Designing a minibinder against UniProt A7UA95

Target sequence, UniProt A7UA95: ASLSLLSISDLVPDLQFIFFWMSNAIEILYFIQQKSPAYMQTIELMDDKAGSKESLLSATISANEEAMTILEEVIMYTFQQCVYYITKTLYVVLPGLLDCNPFGTEPSSEQCRRAAGVCVCAVCVMPEAVRRVVSVFQTTSDLLQQYQVHSEIQSQMFAYLFFFTNVSLFNQLIDKGPARGWFQRSRVLQIQASVKILLDWAKGAGHNHLAQKFFAKFCSTVTILASPPQQLSQMSWKALCAEHPSLKPVQLHRILTQYQLMAELGPLPIWQPSSEDEAYIYRTVDLLESFENH

Starting binder: SDEALEMAEDALRMIEEAQRLAEQGNHEEAIRLLLEAVEIAARSGDPYLIAKVALTAIVIALQTGDEDVIRRAEEVLRRARELMRS

None of these binders has been made or tested; all structures and binding effects are predictions.

1. Q: Binder P47 rests against target F31, K35 and Y39, A73 grazes target W21, E74 meets target F20 and W21, and M84 meets target I28 and F31. What does P47W+A73F+E74I+M84R do?

A: It makes a far poorer predicted binder, so the starting design remains the current lead. The complex cannot be modelled reliably, leaving the new contacts unknown. Added bulk or a charge beside hydrophobic residues may disrupt the fit, but no single change can be blamed.

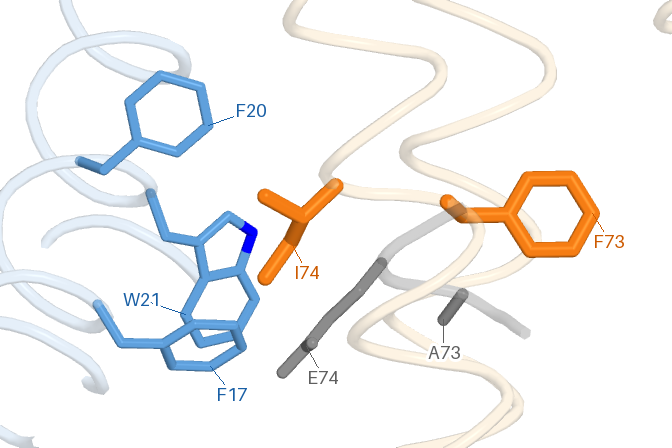
E74I+A73F near target F17, F20 and W21, with the old binder overlaid on the new pose, old side chains gray, new ones orange and target residues blue. Throughout, dashed lines are the polar contacts of just the one model drawn; the text counts only contacts that most of the models share.

2. Q: Binder L5 only brushes target L56, while E6, L12 and V38 make no lasting target contact. How does L5E+E6R+L12R+V38A fare?

A: This is a far better predicted binder and becomes the current lead. E5 grazes target M46 and L56, R12 grazes target A59, and binder M84 loses target I28. These contacts do not explain the gain. Replacing two leucines with charged residues may suit an exposed face of helix 1.

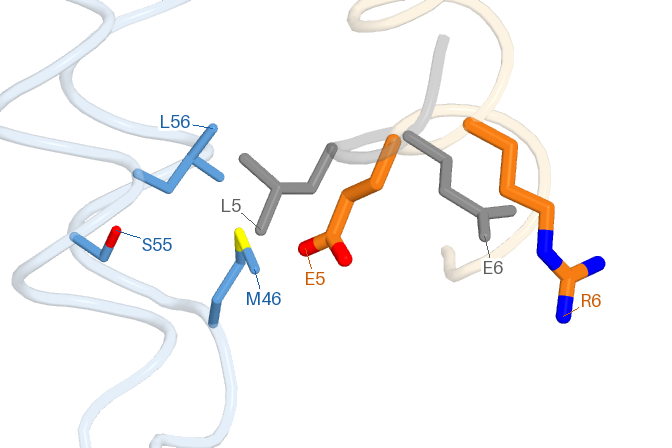
L5E+E6R with target M46, S55 and L56.

3. Q: Binder L77 lies against target W21 and N24, while R81 hydrogen-bonds to target N24 and forms a salt bridge with E27. What follows from L77F+R81K?

A: Predicted binding is about the same, and the current lead stays. F77 additionally reaches target I28, while K81 keeps the salt bridge but lacks the hydrogen bond. The gain and loss may cancel.

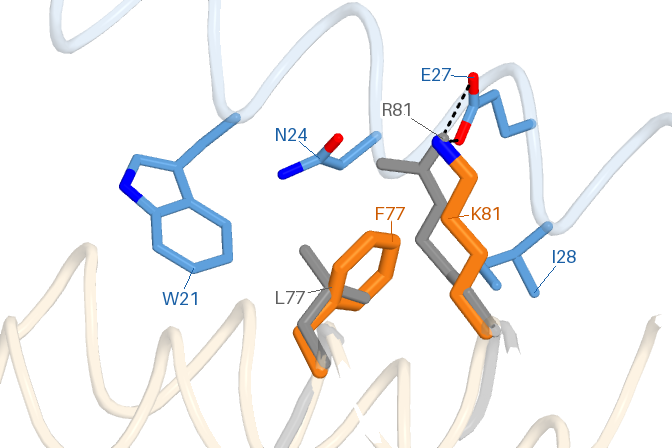
L77F+R81K with target W21, N24, E27 and I28.

4. Q: Binder E9 has no regular target partner, and A51 touches target I32. What happens with E9L+A51V?

A: A poorer predicted binder results, and the changes are dropped. L9 stays out of contact, while V51 touches target I28, F31 and I32. Binder Y48 gains a hydrogen bond to target N64 but loses packing against S36. The contacts give no clear cause, and neither change is isolated.

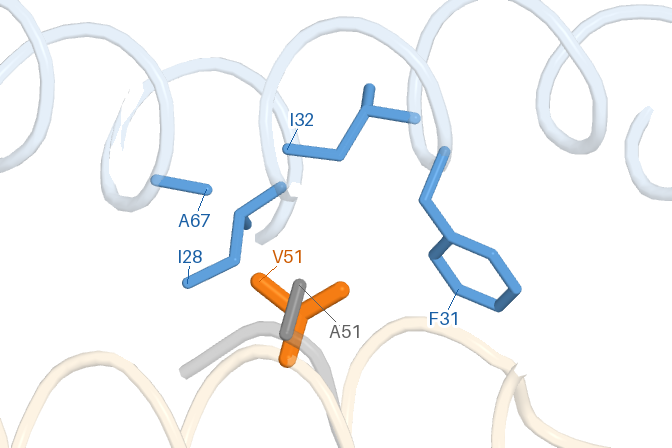
A51V with target I28, F31, I32 and A67.

5. Q: Binder A38 sits outside the interface, A51 touches target I32, and L55 nestles among target I28, A67, I70 and L71. How does A38V+A51V+L55I compare?

A: It is a comparable predicted binder and is not kept. V51 picks up target I28 and F31, while I55 gives up I28 and binder P47 loses target F31 and K35. Hydrophobic packing seems to be redistributed with little net effect.

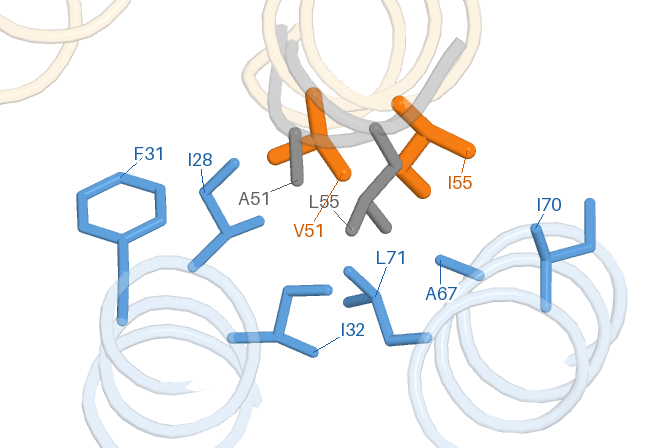
L55I+A51V with target I28, F31, I32, A67, I70 and L71.

6. Q: With binder E9 off the interface and L55 against target I28, A67, I70 and L71, what does E9L+L55I bring?

A: The design is neither a better nor a poorer predicted binder, so the current lead stands. L9 finds no partner, and I55 retains the same target neighbors. This hydrophobic patch appears to accept either of these equally sized side chains.

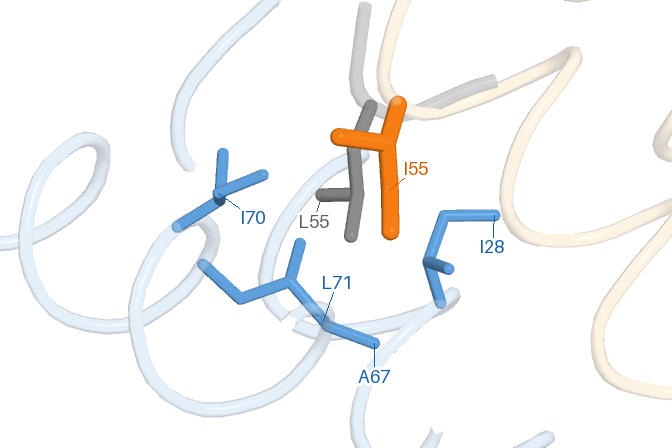
L55I with target I28, A67, I70 and L71.

7. Q: Binder R78 makes no persistent target contact, and R81 bonds with target N24 and E27. What is the effect of R78W+R81K?

A: The pair gives a slightly better predicted binder, which becomes the current lead. K81 preserves both the hydrogen bond and the salt bridge, and binder M84 regains target I28. Lysine evidently supplies the charge that suits acidic E27. W78 does not engage the target, so any benefit from it is probably indirect.

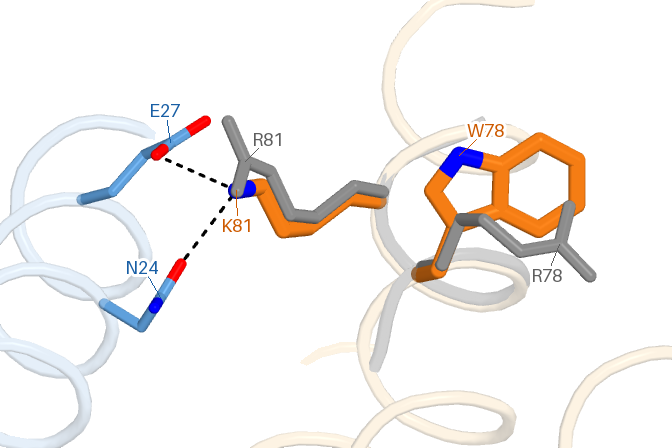
R81K+R78W with target N24 and E27.

8. Q: Binder I70 leans on target F17, while W78 has no target partner. How does I70M+W78R turn out?

A: It is a slightly poorer predicted binder and is set aside. M70 leaves target F17 and only skims W21, and R78 makes no contact. Flexible methionine may cover the aromatic ring less well, though removing the tryptophan could also matter.

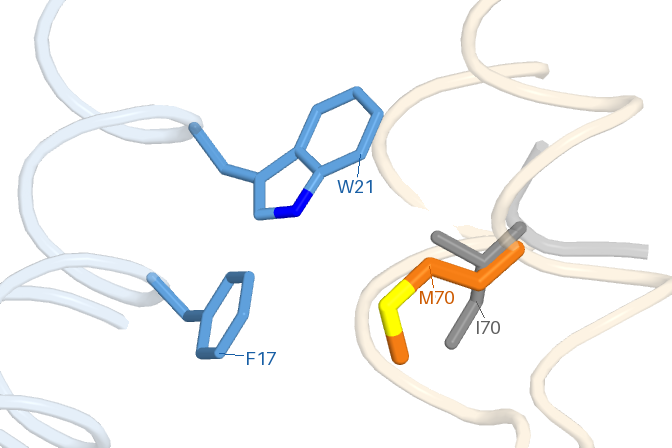
I70M with target F17 and W21.

9. Q: Binder L55 contacts target I28, A67, I70 and L71, and M84 contacts target I28 and F31. What comes of L55I+M84L?

A: An equivalent predicted binder emerges, leaving the current lead in place. Both new residues lose target I28, which binder L77 picks up. L84 adds a backbone hydrogen bond to target K35, while binder K52 loses its salt bridge to target E66. These shifts plausibly offset one another.

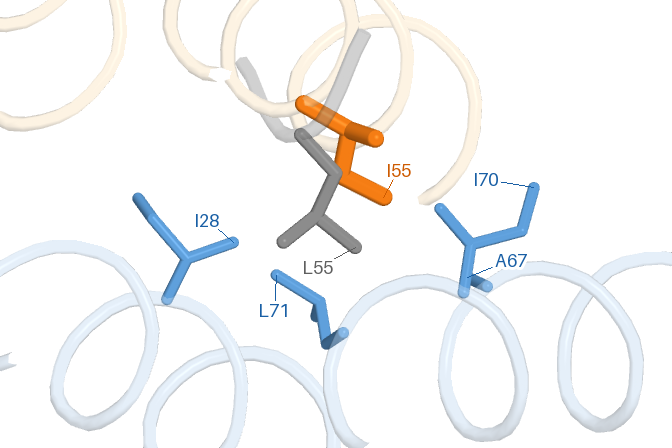
L55I with target I28, A67, I70 and L71.

10. Q: Binder Q19 lightly touches target I70, and W78 lies clear of the target. What does Q19L+W78R do?

A: The result is a slightly poorer predicted binder, which is not carried forward. Neither new residue holds a target contact. Both rounds that remove W78 slip a little, suggesting that it helps, although each includes another change.

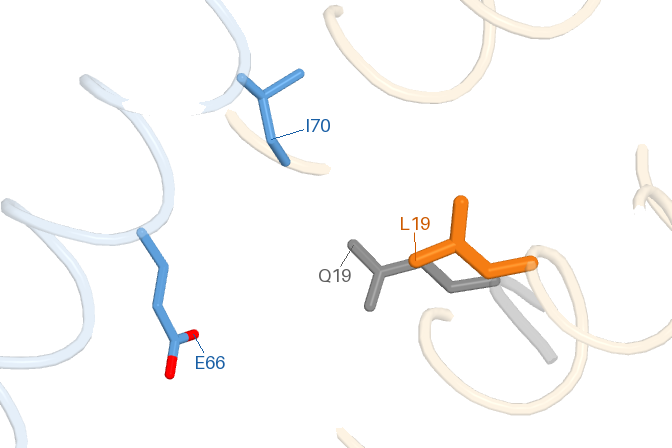
Q19L with target E66 and I70.

11. Q: Binder M7 and E16, on helix 1, have no stable contact with the target. How does M7I+E16R fare?

A: Predicted binding hardly moves, and the current lead is retained. I7 and R16 also stay off the target. Binder E5 gains packing against target S52 and a hydrogen bond to the backbone of target L56, and binder R12 settles against target A59. These peripheral contacts seem to add little.

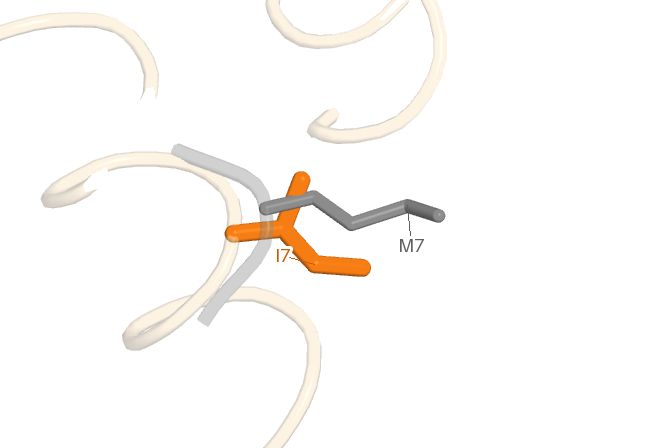
M7I, with no target residue near enough to draw.

12. Q: Binder I50 touches target F31, A51 now touches target F31 and I32, and I60 has no target partner. What results from I50L+A51V+I60L?

A: As a predicted binder it roughly matches the current lead, which stays. V51 adds target I28, L50 loses target F31, and L60 remains uninvolved. Packing gained at one position may balance that lost next door.

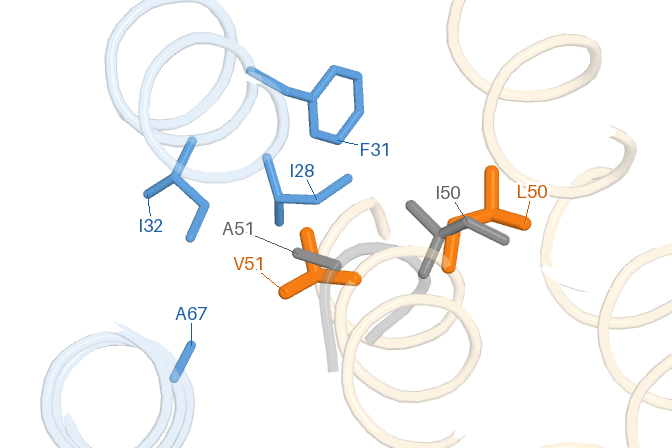
A51V+I50L with target I28, F31, I32 and A67.

13. Q: Binder A51 meets target F31 and I32, L55 meets target I28, A67, I70 and L71, and T56 and R85 lack consistent contacts. What about A51V+L55I+T56Y+R85Y?

A: This slightly better predicted binder becomes the current lead. V51 keeps the same partners, I55 loses target I28, and Y56 brushes target E66 and I70. Y85 hydrogen-bonds to target E27 and lies against F31, a site suited to its hydroxyl and ring. Since A51V+L55I brings no gain in round 5, the tyrosines are plausible contributors, but neither is tested alone.

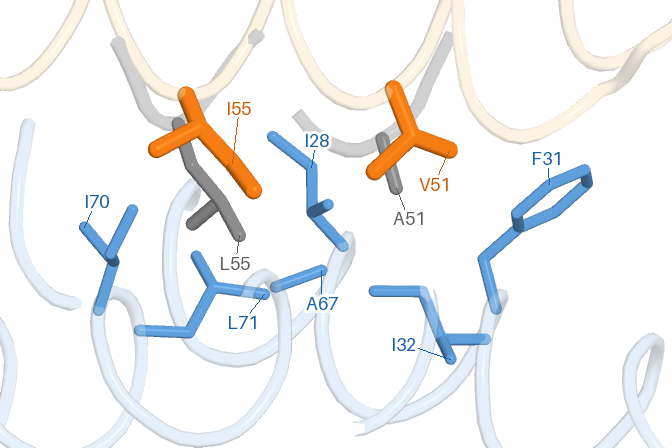
L55I+A51V with target I28, F31, I32, A67, I70 and L71.

14. Q: Binder L62, on helix 3, sits against target F17, W21 and T78. What does L62F do?

A: It yields a poorer predicted binder, so leucine stays. F62 keeps those partners and adds target Y77, while binder I58 trades target N24 for V74. This lone change accounts for the decline, perhaps because the larger, rigid ring shifts how the helix sits.

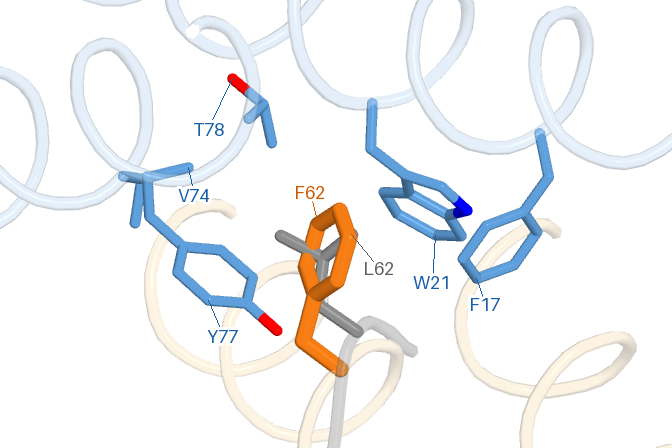
L62F with target F17, W21, V74, Y77 and T78.

The best design overall comes from round 13 and carries the changes of rounds 2, 7 and 13. It is a far better predicted binder than the start, with a confidently modelled interface.

Final binder: SDEAERMAEDARRMIEEAQRLAEQGNHEEAIRLLLEAAEIAARSGDPYLIVKVAIYAIVIALQTGDEDVIRRAEEVLWRAKELMYS

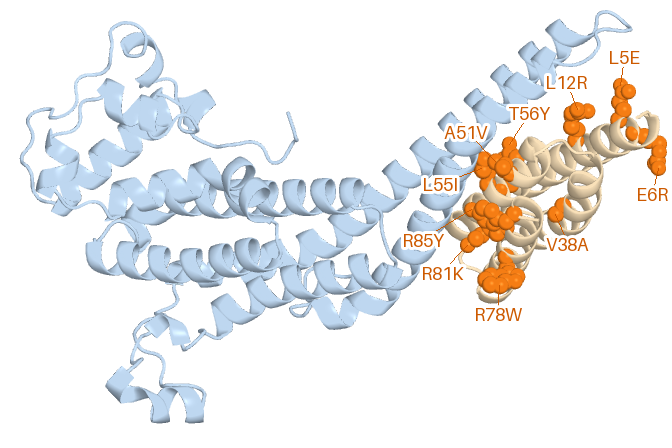
The final complex, with the target pale blue, the binder pale orange and side chains that differ from the start as orange spheres.

What does this target want? The predictions favor a largely aliphatic face on binder helix 3. V51, A54 and I55 cover target I28, F31, I32, A67, I70 and L71, while binder I58, A61 and L62 gather around target W21. Binder I70, E74 and L77 on helix 4 help cover the target's aromatic F17, F20 and W21. Leucine or isoleucine serves at binder position 55.

Around this core, the predictions favor matched polar partners: a positive charge at binder position 81 for target E27, with binder Y85 also reaching E27 and F31. Binder Y48 hydrogen-bonds to target S36 and N64, and binder K52 pairs with target E66, though neither position is varied. The largest gain accompanies charged residues on helix 1 together with V38A, all outside the main interface, and binder W78 also seems worth keeping.

The predictions disfavor phenylalanine at binder position 62 and the combinations P47W+A73F+E74I+M84R and E9L+A51V. Touching more of the target does not by itself make a better predicted binder.